# Substitutions in a nanobody against a DNA-packaging protein

Target, a DNA-packaging protein (possibly a single domain of it): MITAEQLRKKMRISHAHMDDDITDNMDVARLDMGRVGIDPDRDDALTDKAVELYCKAQFDYLGKGEQFLQHYERLRDAMSMAGEYKCAGK

Starting nanobody, numbered sequentially along the chain: QVQLVESGGGLVQAGGSLRLSCAASGSIFSKNAMGWYRQAPGKQRELVAAITSLGTTVYADSVKGRFTLSRDNAKNTVYLQMNSLKPEDTAVYYCNVKPTRGYWGQGTQVTVSS

Modelled complex:
Amino acid sequence: MITAEQLRKKMRISHAHMDDDITDNMDVARLDMGRVGIDPDRDDALTDKAVELYCKAQFDYLGKGEQFLQHYERLRDAMSMAGEYKCAGK
Amino acid sequence: QVQLVESGGGLVQAGGSLRLSCAASGSIFSKNAMGWYRQAPGKQRELVAAITSLGTTVYADSVKGRFTLSRDNAKNTVYLQMNSLKPEDTAVYYCNVKPTRGYWGQGTQVTVSS
């Protein structure tokens, strides 16, 4: 699973002052995936990428927040249609 | 193990209201998203509503506009106000922290009669 520290580095934030906001947005991304039936506990590269895209959108990374949000939404929706990403019988 | 206490379930007629409560320890409450999940017989457990430590809310589409989640930081408690209840809302409701924890208690039964 991607961590707040790893995501902070991917967004080129050199200090930990934003880590609460980063963690909050990581939680929102996983909850939003859960809302559409994706297993938020899935530990794989696509789920980690979705979390990264959502956070880059919210922090307007490189001034491209809208593009990252559209990317997040497309990836989330594709995962929600794939049986391997759904919450298995919980 | 996280200490969570659910309460407020019961039997209610369609169109009625219930208020669920979930109390947690202060350290867990202050650092974690908290939320309500539900499971009807033969169905998968689903997210109902969640609120992050900073107060951001996420609602299932099926309850949006009818259910309101709030947190009281002084009491380390989240409240789920359920209005305009439908028979489809009948389920065991569970309070939990973060979807990834897997800590599930007995929950509280909500039964909505037609």
């Amino acid at each position: 699973m991607i961590t707040a520290e790893q995501l902070r580095k991917k967004m080129r934030i050199s200090h930990a002052h934003m880590d609460d906001d980063i963690t909050d947005n990581m939680d929102v991304a996983r909850l939003d995936m859960g809302r559409v039936g994706i297993d938020p506990d899935r530990d794989d590269a696509l789920t980690d990428k979705a979390v990264e895209l959502y956070c880059k959108a919210q922090f307007d990374y490189l001034g491209k927040g809208e593009q990252f949000l559209q990317h997040y939404e497309r990836l989330r929706d594709a995962m929600s249609m794939a049986g391997e990403y759904k919450c298995a019988g919980k | 193990q996280v200490q969570l206490v659910e309460s407020g379930g019961g039997l209610v007629q369609a169109g009625g209201s219930l208020r669920l409560s979930c109390a947690a320890s202060g350290s867990i409450f202050s650092k974690n998203a908290m939320g309500w999940y539900r499971q009807a017989p033969g169905k998968q457990r689903e997210l109902v509503a969640a609120i992050t430590s900073l107060g951001t809310t996420v609602y299932a589409d099926s309850v949006k506009g009818r259910f309101t989640l709030s947190r009281d930081n002084a009491k380390n408690t989240v409240y789920l106000q359920m209005n305009s209840l439908k028979p489809e809302d009948t389920a065991v409701y569970y309070c939990n922290v973060k979807p990834t924890r897997g800590y599930w208690g007995q929950g509280t039964q909500v039964t909505v009669s037609s």

All structures here were computed, and every effect on binding is a prediction from the modelled interface rather than a measurement.

## Design 1

Binding-wise, the p.Ala33Tyr and p.Ser53Gly variant was predicted to be greatly impaired, and the starting nanobody stood. Its Ala33, in CDR1, had grazed target Asp27 and Leu31, and Ser53, in CDR2, had grazed target Asp24. The variant could not be placed reliably. Tyrosine may have crowded the target, or glycine loosened the loop.

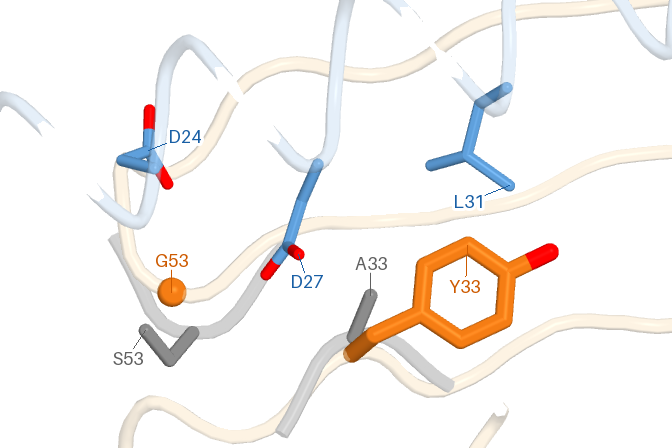
Substitutions p.Ala33Tyr and p.Ser53Gly laid onto the earlier pose, with old side chains gray, new ones orange, and target Asp24, Asp27 and Leu31 blue. Here and below, any dashes link polar atoms that lie close in one sampled model; the text counts only contacts that most of the models share.

## Design 2

The p.Ala33Ser variant, modelled with the target, seemed about as strong a binder as the start and was not kept. Serine brushed target Asp27 and Leu31 just as alanine had, so the added hydroxyl apparently found nothing useful to do.

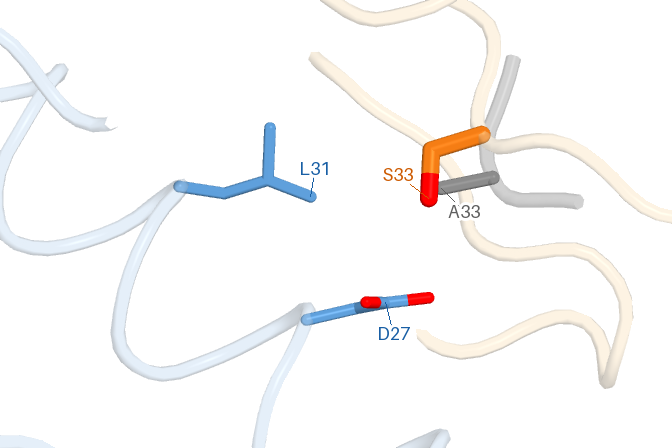
Substitution p.Ala33Ser beside target Asp27 and Leu31.

## Design 3

The binder bearing p.Thr52Ile and p.Tyr59Arg fell far short of the start in predicted binding, with no dependable pose. In CDR2, Thr52 had rested against target Asp24 and hydrogen-bonded to it, while Tyr59 only skimmed target Arg35. Isoleucine cannot make that bond, and arginine could have brought like charges together, so either might have been responsible.

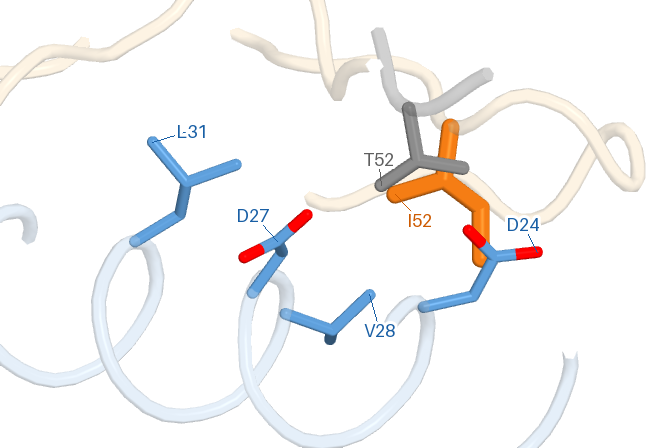
Substitution p.Thr52Ile among target Asp24, Asp27, Val28 and Leu31.

## Design 4

Predicted binding improved with p.Val58Ile and p.Lys98Arg, and both were carried forward. In CDR2, Val58 had lain against target Leu31 and Arg35; the larger isoleucine also reached Val28 and Asp32. In CDR3, Lys98 had scarcely met target Asp27, whereas arginine formed salt bridges with Asp27 and Asp41 and leaned on Leu31 and Arg30, despite the latter's positive charge. Fuller packing and a guanidinium spanning the carboxylates could both have helped.

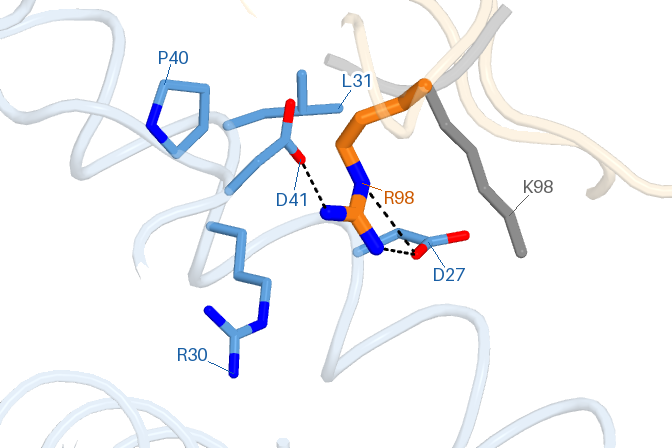
Substitution p.Lys98Arg with target Asp27, Arg30, Leu31, Pro40 and Asp41.

## Design 5

Modelled in the complex, the p.Thr57Ile variant appeared to bind more strongly and became the best design so far. Neither side chain at this CDR2 position made lasting contact with the target, so the contacts did not explain the gain.

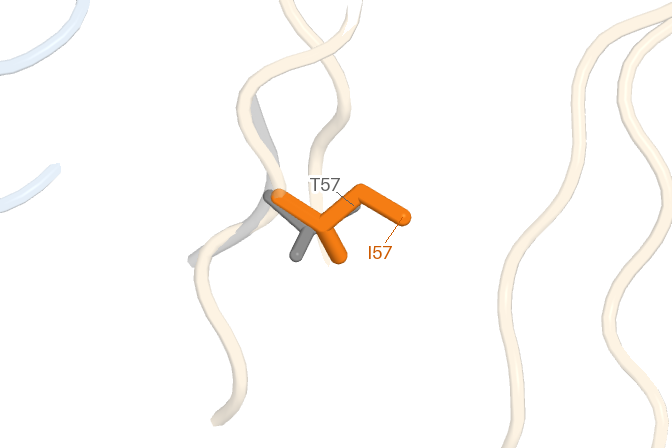
Substitution p.Thr57Ile, with no target residue close enough to draw.

## Design 6

The binder bearing p.Ser53Lys was predicted to outperform the best design so far, and replaced it. Where serine had only grazed target Asp24, Lys53 hydrogen-bonded to it through the backbone and formed a salt bridge with target Asp20. A long, positive side chain plausibly suited this acidic stretch of helix. Binder Thr52 also gained contact with target Val28, and Arg98 with target Pro40, while framework Leu47 left target Arg35.

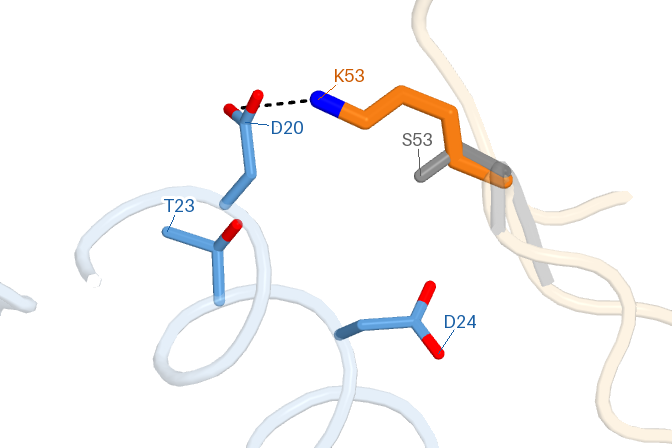
Substitution p.Ser53Lys near target Asp20, Thr23 and Asp24.

## Design 7

For p.Thr56Leu with p.Tyr59Phe, computed binding was impaired, and neither was kept. In CDR2, Leu56 lay against target Val28 as threonine had, and Phe59 remained at the fringe of target Arg35. Nearby, binder Lys53 traded its salt bridge with target Asp20 for one with Asp24, and Thr52 slipped off target Val28. The added hydrophobicity seemed to shift the loop without extending its packing.

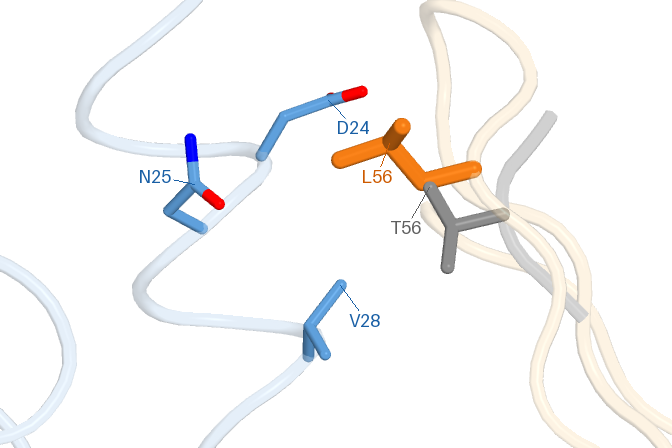
Substitution p.Thr56Leu beside target Asp24, Asn25 and Val28.

## Design 8

The modelled p.Pro99Arg variant seemed a weaker binder and was set aside. Pro99, in CDR3, had only skimmed target Asp41, while arginine formed a salt bridge with Asp27 and a hydrogen bond to the backbone of Thr23. However, binder Thr100 lost its hydrogen bonds to target Asp41, and Arg98 lost contact with target Pro40. Proline may have been shaping the loop in a way the new bonds could not make up for.

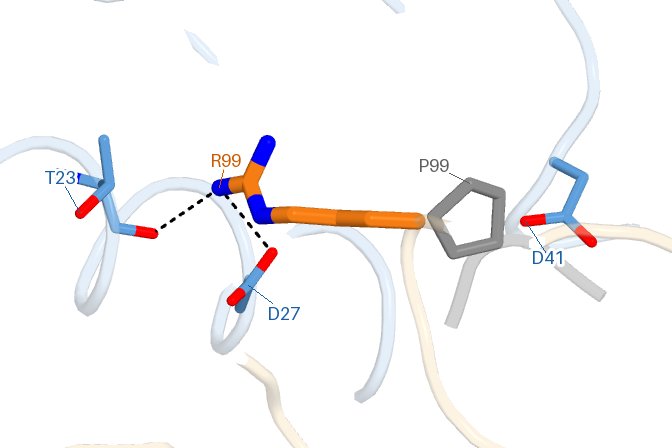
Substitution p.Pro99Arg with target Thr23, Asp27 and Asp41.

## Design 9

The binder bearing p.Thr56Phe and p.Thr100Arg was predicted to underperform the best design so far by a wide margin. Phe56 still met only target Val28, and binder Thr52 lost its contact there. In CDR3, Arg100 gave up threonine's hydrogen bonds to target Asp41 and found no steady partner. This design alone could not separate the two effects, and both substitutions were dropped.

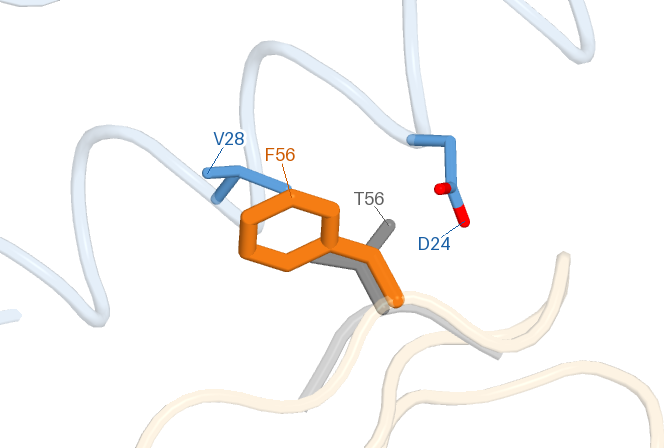
Substitution p.Thr56Phe beside target Asp24 and Val28.

## Design 10

Binding-wise, the p.Ile58Val and p.Arg98His variant was predicted to be essentially unchanged, so the best design so far stood. Val58 kept target Leu31 and Arg35 but lost Val28. His98 replaced the salt bridges with a hydrogen bond to target Asp41 and lay against Asp27, Arg30, Leu31 and Pro40. A flat, polar side chain could apparently stand in for arginine, perhaps helped by less repulsion from target Arg30.

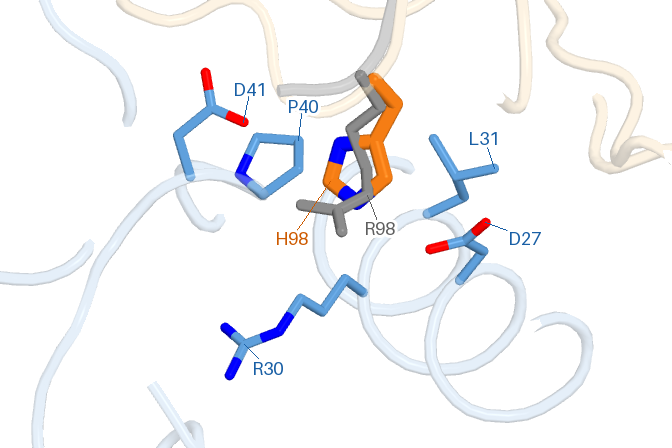
Substitution p.Arg98His among target Asp27, Arg30, Leu31, Pro40 and Asp41.

## Design 11

The variant with p.Ala33Gly and p.Thr100Arg seemed a stronger binder when modelled, and both substitutions were carried forward. Binder Ala33 had rested on target Asp27 and Thr100 had hydrogen-bonded to target Asp41, yet neither replacement steadily touched the target. Instead, framework Asp61 gained a backbone-to-backbone hydrogen bond with target Arg35, and binder Arg98 settled against target Asp27, clear of Arg30's charge. Binder Lys53 lost its salt bridge to target Asp20, and Ile58 left Arg35.

Glycine may have let the nanobody reseat, or arginine may have complemented the acidic surface from a distance. Since Arg100 was tolerated here, Phe56 became the likelier cause of the loss in design 9.

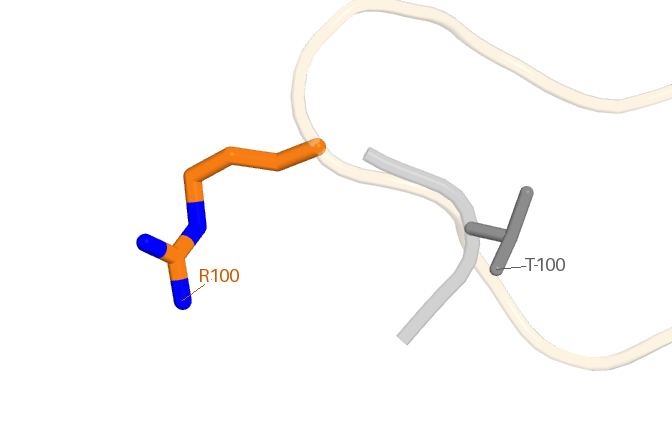
Substitution p.Thr100Arg, with the old binder laid onto the new pose and no target residue close enough to draw.

## Design 12

The binder bearing p.Leu54Phe and p.Arg98Phe fell far below the best design so far in predicted binding. In CDR2, Phe54 spread across target Asp20, Thr23 and Asp24, but neither it nor Lys53 kept a backbone hydrogen bond to Asp24. Phe98 covered much the same surface as histidine had, with no polar bond to target Asp27 or Asp41. Both changes exchanged polar bonds for nonpolar contact with carboxylates, probably a poor trade.

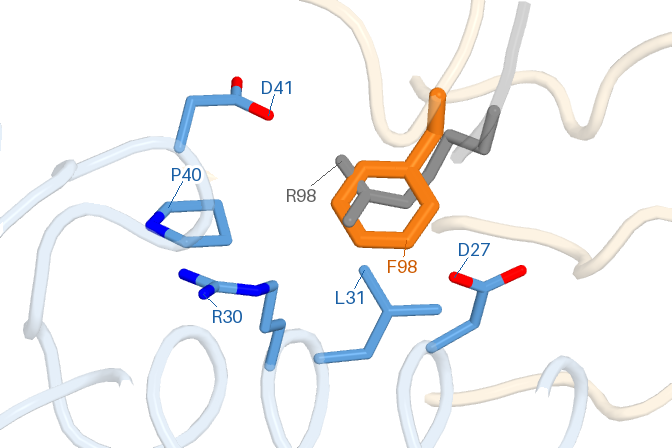
Substitution p.Arg98Phe among target Asp27, Arg30, Leu31, Pro40 and Asp41.

## Design 13

Computed binding was severely impaired by p.Ile58Lys, which was discarded. Isoleucine had covered target Val28 and Leu31, and with lysine no reliable pose emerged. A charge was presumably unwelcome on this hydrophobic patch, particularly near target Arg35.

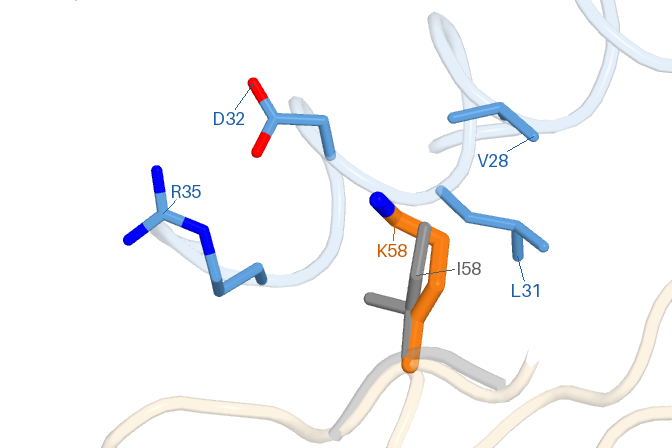
Substitution p.Ile58Lys laid onto the earlier pose, with target Val28, Leu31, Asp32 and Arg35.

## Design 14

In the modelled complex, the p.Arg98Lys variant seemed a far weaker binder and was not kept. Lysine lost the salt bridges to target Asp27 and Asp41 and merely brushed Leu31. Binder Thr52 also left target Asp27, and Asp61 lost its backbone bond to target Arg35. Since the charge was conserved, the position probably depended on the reach and flat hydrogen-bonding group of arginine, the latter shared in part by histidine.

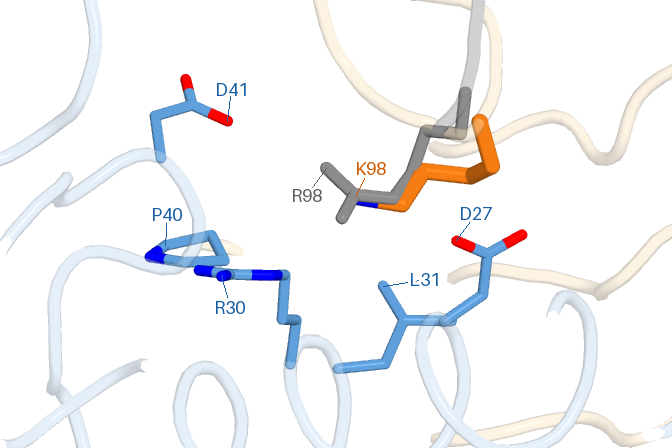
Substitution p.Arg98Lys with target Asp27, Arg30, Leu31, Pro40 and Asp41.

## Design 15

The binder bearing p.Arg101Lys was predicted to perform much like the best design so far, which stayed in place. Arg101, in CDR3, had only grazed target Asp41, and lysine made no lasting contact. At the rim, the same exchange that was so costly at position 98 apparently had little to disturb.

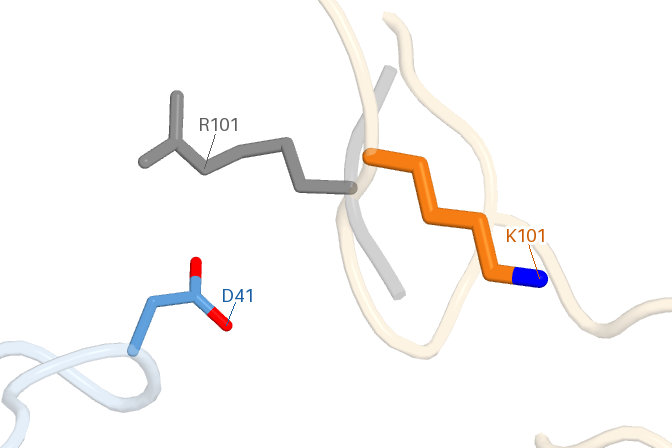
Substitution p.Arg101Lys near target Asp41.

## Design 16

Binding-wise, the p.Ile58Tyr variant was expected to be greatly impaired, and isoleucine stayed. Tyrosine kept target Leu31 but exchanged Val28 for Gly34, and binder Asp61 lost its backbone bond to target Arg35. The ring was probably too large for a site that had accepted valine and isoleucine.

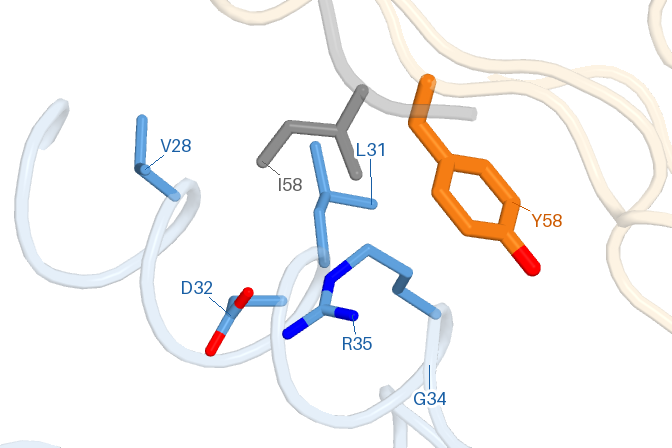
Substitution p.Ile58Tyr among target Val28, Leu31, Asp32, Gly34 and Arg35.

## Design 17

The variant with p.Tyr59Phe and p.Pro99Trp, modelled with the target, appeared to bind more weakly and was set aside. Phe59 skimmed target Arg35 just as tyrosine had. Pro99 had by now come to rest on target Asp27, whereas tryptophan found no steady contact. That loss was a plausible cause, although Phe59 had also featured in the weaker prediction for design 7.

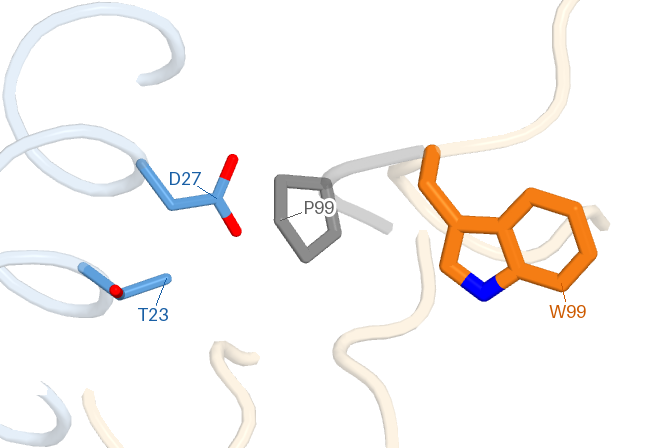
Substitution p.Pro99Trp near target Thr23 and Asp27.

## The final design and the target's preferences

Design 11 was the best overall, with a confidently modelled interface and far better predicted binding than the start. It carried p.Ala33Gly, p.Ser53Lys, p.Thr57Ile, p.Val58Ile, p.Lys98Arg and p.Thr100Arg.

Final sequence: QVQLVESGGGLVQAGGSLRLSCAASGSIFSKNGMGWYRQAPGKQRELVAAITKLGTIIYADSVKGRFTLSRDNAKNTVYLQMNSLKPEDTAVYYCNVRPRRGYWGQGTQVTVSS

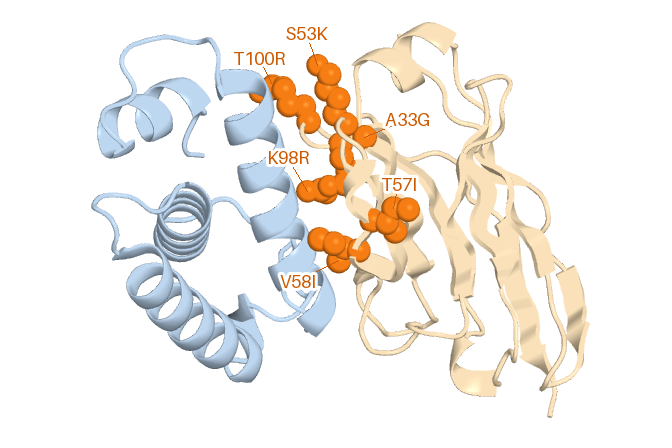
The final complex, with the target pale blue, the binder pale orange, and side chains that differ from the start as orange spheres.

The predictions favored polar partners for the target's aspartates. Binder position 98 did best with arginine bridging target Asp27 and Asp41 while lying against Leu31; histidine was a workable alternative alongside Val58. Target Asp24 was held by the Thr52 hydroxyl and the backbones of Lys53 and Leu54. Lysine was preferred to serine at binder position 53, though its salt bridge to target Asp20 proved dispensable.

Over target Val28 and Leu31, the models favored a compact, branched hydrophobe at binder position 58, with framework Leu47 and CDR2 Ala50 also covering Leu31. Framework Asp61 paired with target Arg35. Small residues suited binder position 33, and proline suited 99. Ile57 and Arg100 belonged to improved designs without steadily touching the target.

The predictions argued most clearly against lysine or tyrosine at binder position 58, lysine at 98 and arginine at 99. Bulky hydrophobic replacements at 33, 52, 54, 56, 98 and 99 also fared poorly, though each was tried only alongside another substitution.